Mutating a nanobody against a Pseudomonas phage tail protein

The target is a phage tail protein from Pseudomonas, possibly just one domain of it. The site is a largely helical surface, mixing hydrophobic and polar side chains, with loops and strands alongside.

Target sequence: MIEVKDINVVEPVALVDESPVVPPAEVMVTFSDVSVKTDKTFVVTIAGNRCHVTQDYNEPLFQAVRAYLDDGGKFSKYSEDVVVESDPLVLARLWAETSLQTSETLVAQYRDSRDLGGITPITAVQFTALLTWRQALRDWPKAKRYPAESSRPNSPEWLSAVLKNDE

Starting nanobody (VHH, 118 residues): QVQLVESGGGLVQAGGSLRLSCAASGSTSSINLMGWYRQAPGKERELVAAIIIAGGSTYYADSVKGRFTISRDNAKNTVYLQMNSLKPEDTAVYYCAAFRVFSGETYWGQGTQVTVSS

Folding the sequences together gives this model.
């Protein structure tokens, strides 16, 4: 546990709406669980709260964390806690179902136009790629690496443009 | 660009109800998934409810099933979260999110505070 003289405690910045606890100026500040961001600022734990430490907000604390690191203190690389630490299985299911439902109208439009002898919204080659991808989505839950995002079937590159035609 | 504006948060007693709204504006025609996330102090942001725009299928986190209902106004890109039987554990900032799933683009609102007192 590392103690810093009681000067300033930086509230966590912007990305997390925590009810701030502003410690009294005379309290010894200790920090733990040091993480280093790519921009060379820090995230640390103070009194149970994850706090972003920048030079602009609290230079004494920033320098104390830097000194700790310069002395060989343990740290981790900060992982952006962005949003989506929901169950990966849920996210994979939502992505697959969204993709199938969103593309279903295009399948129907193609078939209707073809059967009426009209101009189709995509080419036959594109339609085959569309159906192949849709089937890969249905088969995705059987893959050994499911639900990893890296195992997700890639949509055809042209698909997003076709679906955006209402601009 | 898509702009999301949440409203409807506030302070409510346990057992009470709130209705959150999220109005989407801008280039919304290719948004295919919208949802609500929440983040309580000291916790990671978690998915609460989602609705697939094309088919209208919904998802709910286990912790809110039967109590919360997500819905969409068919005439507008507005989604709602009806929150009934609120518990102190539901206290969080609630964020609206919109997704262009095929391009990987995600849009967030500024969040609205929900506080449930015992």
């Amino acid at each position: 546990m590392i103690e810093v003289k009681d000067i300033n405690v930086v509230e966590p910045v912007a990305l997390v709406d925590e009810s701030p606890v502003v410690p009294p100026a005379e309290v010894m500040v200790t920090f733990s669980d040091v993480s280093v961001k790519t921009d060379k600022t820090f995230v640390v734990t103070i009194a149970g709260n994850r706090c972003h430490v920048t030079q602009d907000y609290n230079e004494p604390l920033f320098q104390a964390v830097r000194a700790y690191l310069d002395d060989g203190g343990k740290f981790s690389k900060y992982s952006e806690d962005v949003v989506v630490e929901s169950d990966p299985l849920v996210l994979a299911r939502l992505w697959a179902e969204t993709s199938l439902q969103t593309s279903e109208t295009l399948v129907a439009q193609y078939r209707d136009s073809r059967d009426l002898g009209g101009i189709t919204p995509i080419t036959a080659v594109q339609f085959t790629a569309l159906l192949t991808w849709r089937q890969a989505l249905r088969d995705w839950p059987k893959a050994k690496r499911y639900p990893a995002e890296s195992s997700r079937p890639n949509s055809p590159e042209w698909l997003s443009a076709v679906l955006k035609n209402d601009e | 660009q898509v702009q999301l504006v949440e409203s409807g948060g506030g302070l409510v007693q346990a057992g009470g109800s709130l209705r959150l709204s999220c109005a989407a504006s801008g280039s919304t025609s290719s948004i295919n998934l919208m949802g609500w996330y929440r983040q309580a102090p000291g916790k990671e942001r978690e998915l609460v409810a989602a609705i697939i725009i094309a088919g209208g299928s919904t998802y709910y986190a286990d912790s809110v099933k039967g109590r919360f209902t997500i819905s969409r106004d068919n005439a507008k890109n507005t989604v709602y979260l009806q929150m009934n039987s609120l518990k102190p554990e539901d206290t969080a900032v609630y964020y609206c999110a919109a997704f262009r799933v095929f391009s990987g683009e995600t849009y967030w609102g500024q969040g609205t505070q929900v506080t449930v007192s015992s």

Numbering runs sequentially along each chain rather than by an antibody scheme, and mutations always refer to the binder. Every structure and outcome here is a computer prediction, with no lab measurement behind it.

At the start, the binder's CDR1 and CDR2 lie against the target helix spanning V90 to T102. CDR3 touches that helix too and reaches target W133, L159 and L163, while the framework meets the target's V83 to S86 loop. Each candidate is made from the running best, initially this design.

1. The binder bearing L33Y+F102Y is predicted to underperform the running best by a wide margin. Binder L33 in CDR1 only grazes target T98, while F102 in CDR3 nestles against target S99, T102, W133, L159 and L163. The variant has no reliable pose. A hydroxyl may suit that mostly greasy patch poorly, but the added bulk at 33 could equally be responsible.

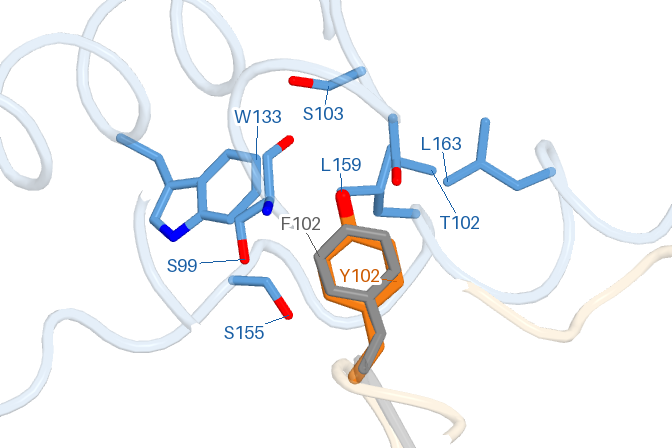
F102Y overlaid on the earlier pose near target W133, L159 and L163, with the old side chain gray, the new one orange and target residues blue. Throughout, dashed lines are the polar contacts of just the one model drawn; some don't hold up in repeat predictions, and the text doesn't count them.

2. What S29F+L33I does, basically, is reduce predicted binding sharply. Both CDR1 residues start with marginal contacts, S29 with target D166 and E167, and L33 with target T98. The variant cannot be placed with confidence. Phenylalanine is an unpromising partner for acidic residues, though such light contacts hardly explain so large a drop.

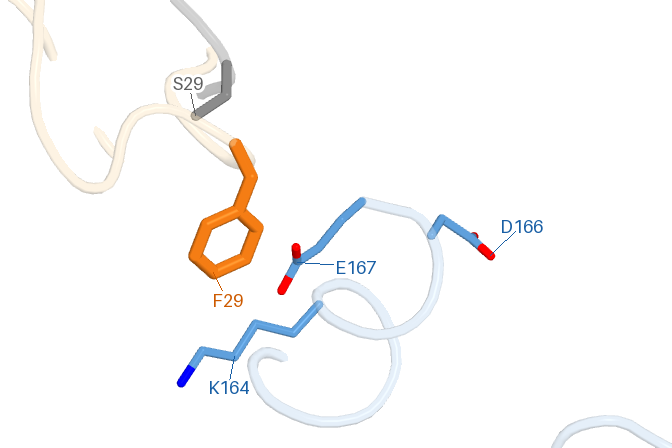
S29F beside target K164, D166 and E167.

3. In the S57R+V101P variant, predicted recognition of the target is far poorer. Binder S57 in CDR2 hydrogen-bonds to target Q101, and V101 in CDR3 rests on target W95 and T98. No dependable complex emerges. Arginine may be too long for serine's place, or proline may distort CDR3.

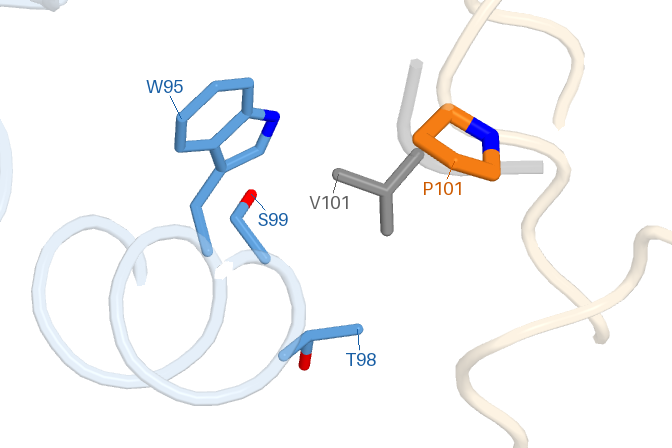
V101P overlaid on the earlier pose, with target W95, T98 and S99.

4. According to the structural model, S30R+F102V leaves binding essentially unaffected. Binder S30 in CDR1 only brushes target K164, whereas R30 lies against target A161 and hydrogen-bonds to its backbone. In a shifted pose, V102 gives up phenylalanine's contacts with target S99, T102 and W133 and sits on L159, S160 and L163. The ring seems dispensable, although R30 may be compensating. The starting design remains the running best.

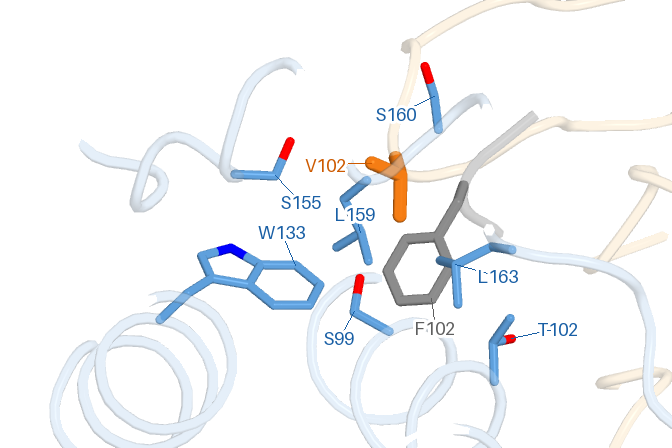
F102V among target W133, L159, S160 and L163.

5. The predicted affinity of the N32D+V101P variant comes out far behind the running best. Binder N32 in CDR1 originally leans on target T98 and T102, close to where binder V101 meets W95 and T98. The new pose is too uncertain to read. V101P has now appeared in two large losses, which casts suspicion on proline without isolating it.

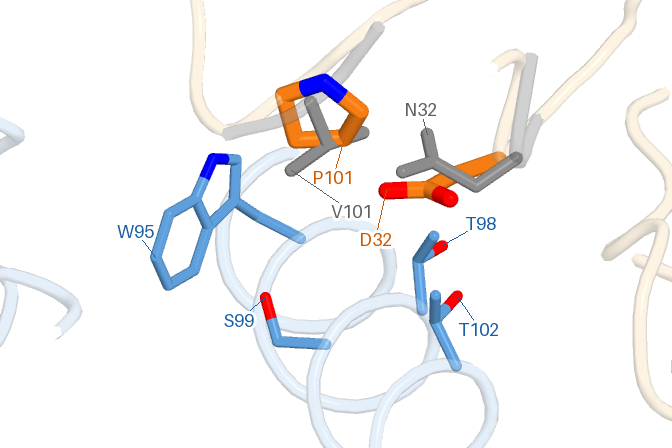
V101P and N32D overlaid on the earlier pose, with target W95, T98, S99 and T102.

6. As for A54P+F102V, the binder ends up binding better in the prediction. In CDR2, P54 keeps alanine's contact with target Q101 and adds T102. Binder V102 sits against target W133, L159, S160 and L163. The pose shifts, with binder N32 gaining a hydrogen bond to target T102 and binder E44 reaching target V84. Since F102V only breaks even alongside S30R, proline may be helping by steadying CDR2, but neither mutation is tested alone. Both carry forward into the new running best.

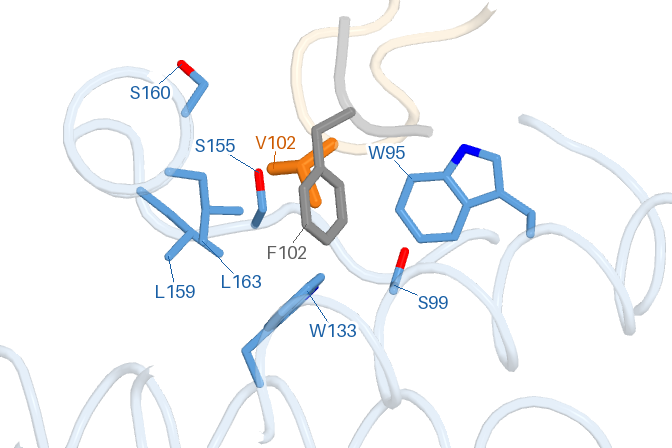
F102V with target W95, W133, L159, S160 and L163.

7. The binder bearing N32D+P54S is expected to underperform the running best. D32 still touches target T98 and T102 but loses the hydrogen bond to T102. S54 barely reaches target Q101 and T102, where proline sits snugly. Looser contact with the helix plausibly explains the decline, despite a new contact between framework P41 and target Y78.

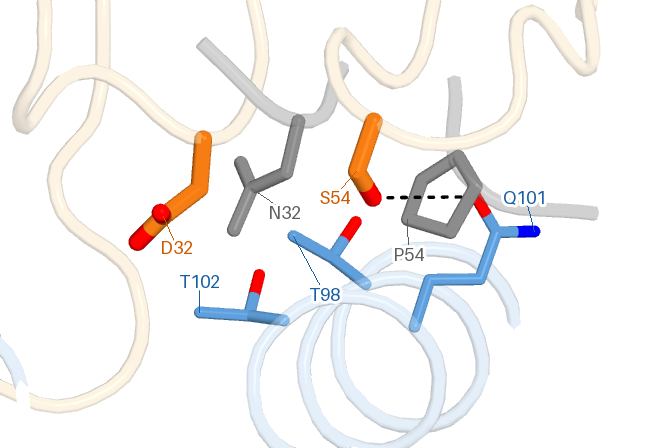
N32D and P54S near target T98, Q101 and T102.

8. What Y59I+V101H does, basically, is cut predicted binding steeply. Binder Y59 in CDR2 covers target V90, and binder V101 lies on target W95 and T98. No trustworthy pose remains. Histidine is larger and more polar than valine and may fit badly beside the tryptophan, while isoleucine may lack tyrosine's reach.

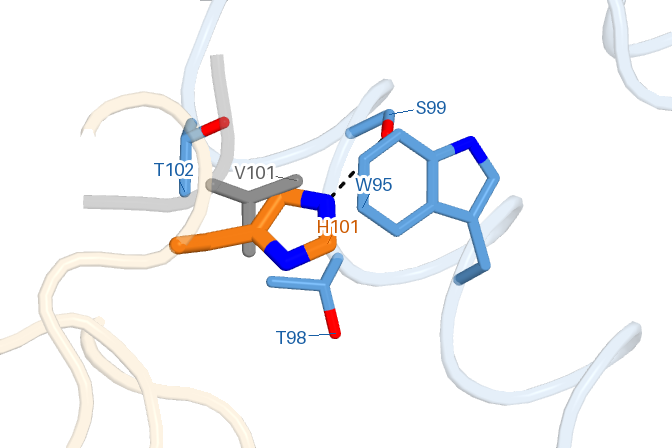
V101H with target W95, T98, S99 and T102.

9. In the S57F+V102I variant, modelled recognition is much poorer. F57 trades the hydrogen bond to target Q101 for contact with target L94. I102 keeps valine's partners and adds target S99. However, the pose shifts, and binder I52 loses target Q101 while binder E44 loses target V84. The added bulk may gain local contact at the expense of the overall fit.

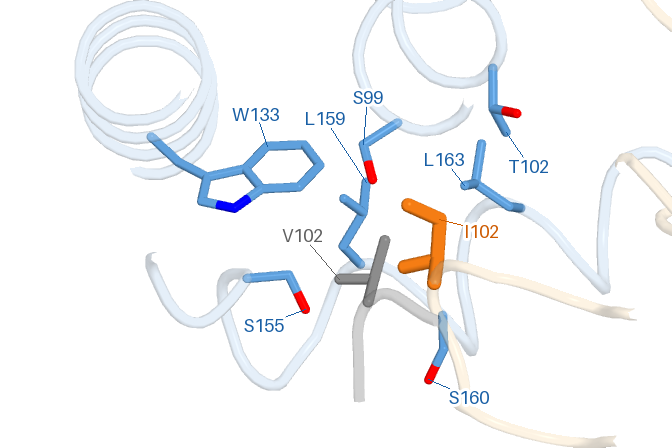
V102I among target S99, W133, L159, S160 and L163.

10. According to the structural model, A50V+Y59W greatly decreases binding. These CDR2 positions keep their partners, target L94 for position 50 and target V90 for 59, yet the binder adopts a different pose. The contacts alone don't explain the loss, though two enlarged side chains may crowd the helix.

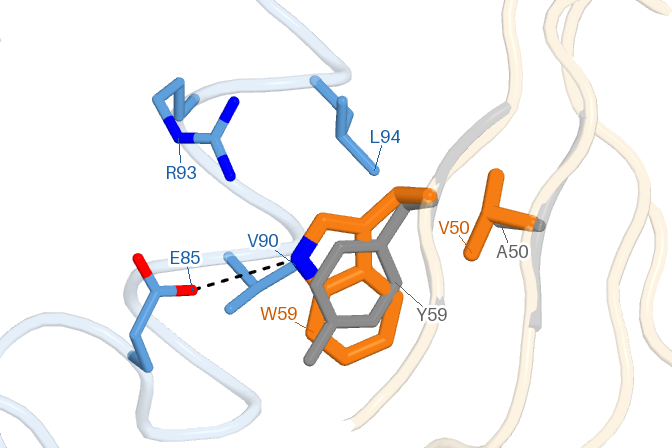
Y59W and A50V near target V90, R93 and L94, with the old binder overlaid on the new pose.

11. The predicted affinity of the S29R+T106R variant comes out ahead of the running best. Position 29 moves from touching target D166 as serine to touching E167 as arginine. Position 106 in CDR3 has no persistent target contact before or after. As the pose shifts, binder Y59 picks up target L94 and binder L33 lets it go. A positive charge plausibly suits the target's acidic end, although no salt bridge appears there and the two arginines aren't tested separately. Both join the running best.

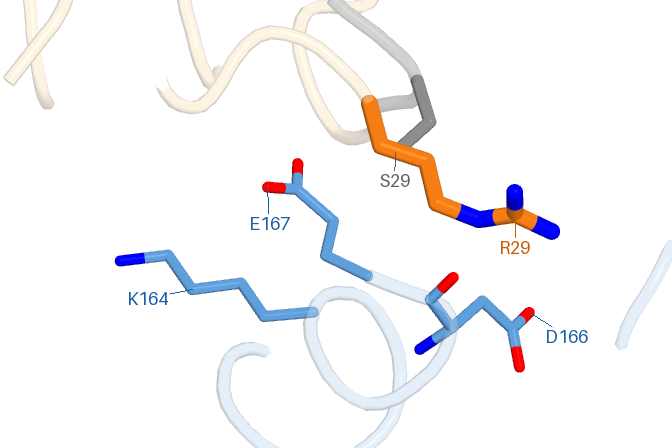
S29R beside target K164, D166 and E167.

12. As for S27K+I52R, the binder ends up binding far worse in the model. Binder S27 in CDR1 has no lasting contact, but I52 in CDR2 lies across target E97, T98 and Q101. The variant finds no convincing pose. Losing that compact hydrophobic side chain is the likelier cause, even with a glutamate nearby for arginine to pair with.

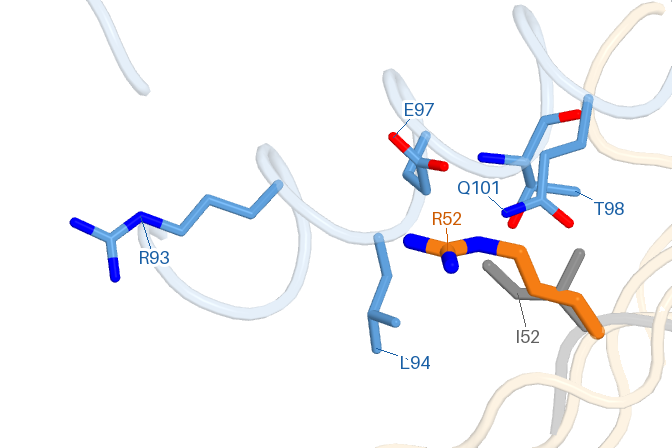
I52R overlaid on the earlier pose, with target L94, E97, T98 and Q101.

13. The binder bearing V102M+R106Y is predicted to fall well short of the running best. Valine touches target L159, S160 and L163, whereas M102 drops S160 and reaches S99, T102 and W133, much like the original phenylalanine. Neither residue at 106 holds a contact. The pose shifts, bringing binder W108 to target V83 and binder Q110 to target H52 and Y78. These extra contacts don't account for the loss, which could reflect methionine's length or the missing charge.

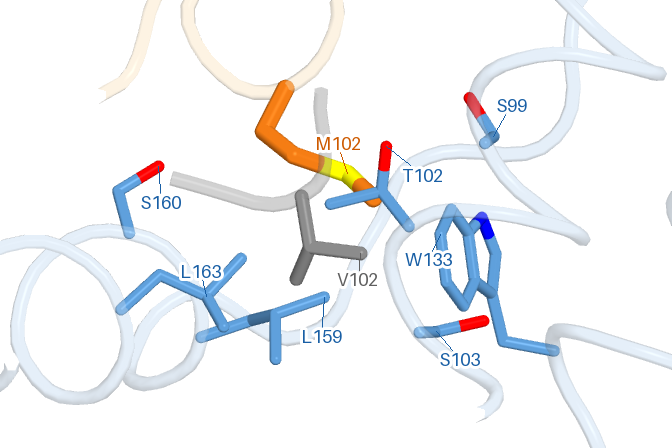
V102M among target S99, T102, W133, L159 and L163.

14. What N32T+R106H does, basically, is lower predicted binding drastically. Binder N32 touches target T98 and hydrogen-bonds to target T102, while R106 has no stable partner. The variant's placement is unreliable. Branched threonine may fit poorly, but this is also another large loss in which R106 is removed, so its charge may matter.

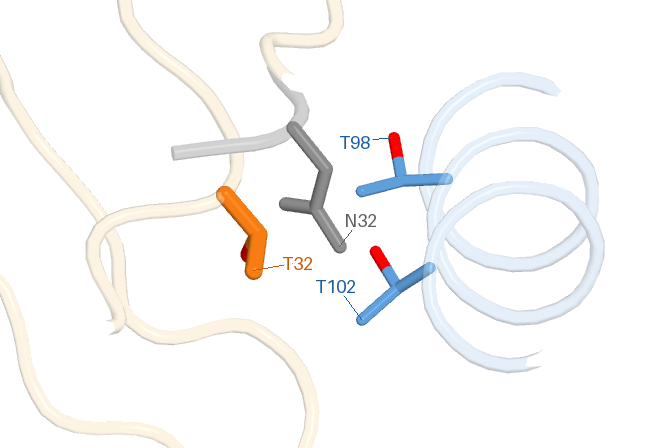
N32T beside target T98 and T102.

15. In the N32E+G104A variant, predicted recognition is better. E32 touches target T102 but gives up T98 and the hydrogen bond, so that bond is apparently not essential. In CDR3, A104 settles against target W95, which glycine barely reaches. Binder V102 gains a backbone hydrogen bond with target S155. Target K164 loses both its salt bridge to binder E105 and its unfavorable proximity to binder R100. A methyl group against tryptophan is a plausible benefit, though it can't be separated from N32E. Both mutations are kept.

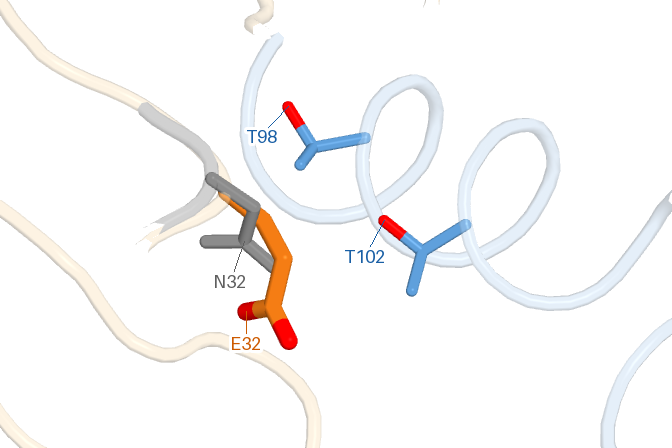
N32E beside target T98 and T102.

The best design overall is candidate 15, carrying S29R+N32E+A54P+F102V+G104A+T106R. It has a confidently modelled interface and is predicted to bind far better than the start.

Final sequence: QVQLVESGGGLVQAGGSLRLSCAASGSTRSIELMGWYRQAPGKERELVAAIIIPGGSTYYADSVKGRFTISRDNAKNTVYLQMNSLKPEDTAVYYCAAFRVVSAERYWGQGTQVTVSS

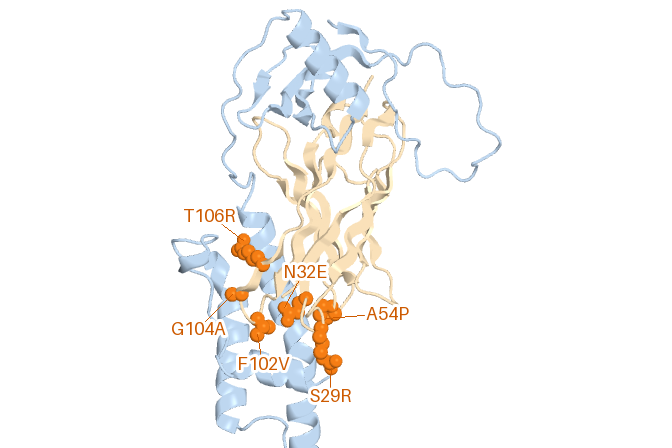
The final complex, with the target pale blue, the binder pale orange and the side chains that differ from the start as orange spheres.

So what does this target want? The predictions favor a close hydrophobic fit along its V90 to T102 helix. Binder F99, V101 and A104 gather around target W95, I52 spans target E97, T98 and Q101, and Y59 covers target V90 and L94. Compact valine at binder 102 suits target L159, S160 and L163. Glutamate at 32 is accommodated against target T102, and proline at 54 accompanies a gain, though it is not among the final contacts.

At the edges, the predictions favor arginine at 29, by target E167, and at 106, which in the final model forms a salt bridge with target E149 despite nearby R152. The framework contributes too, with binder E44 and R45 along the target's V83 to S86 loop, and binder T91, Q113 and T115 around target C51.

The predictions disfavor candidates with extra bulk at 50, 57 or 59, arginine at 52, proline or histidine at 101, substitutions at 33, loss of R106, or tyrosine, isoleucine or methionine at 102. Because every mutation comes paired with another, these are leads rather than isolated effects.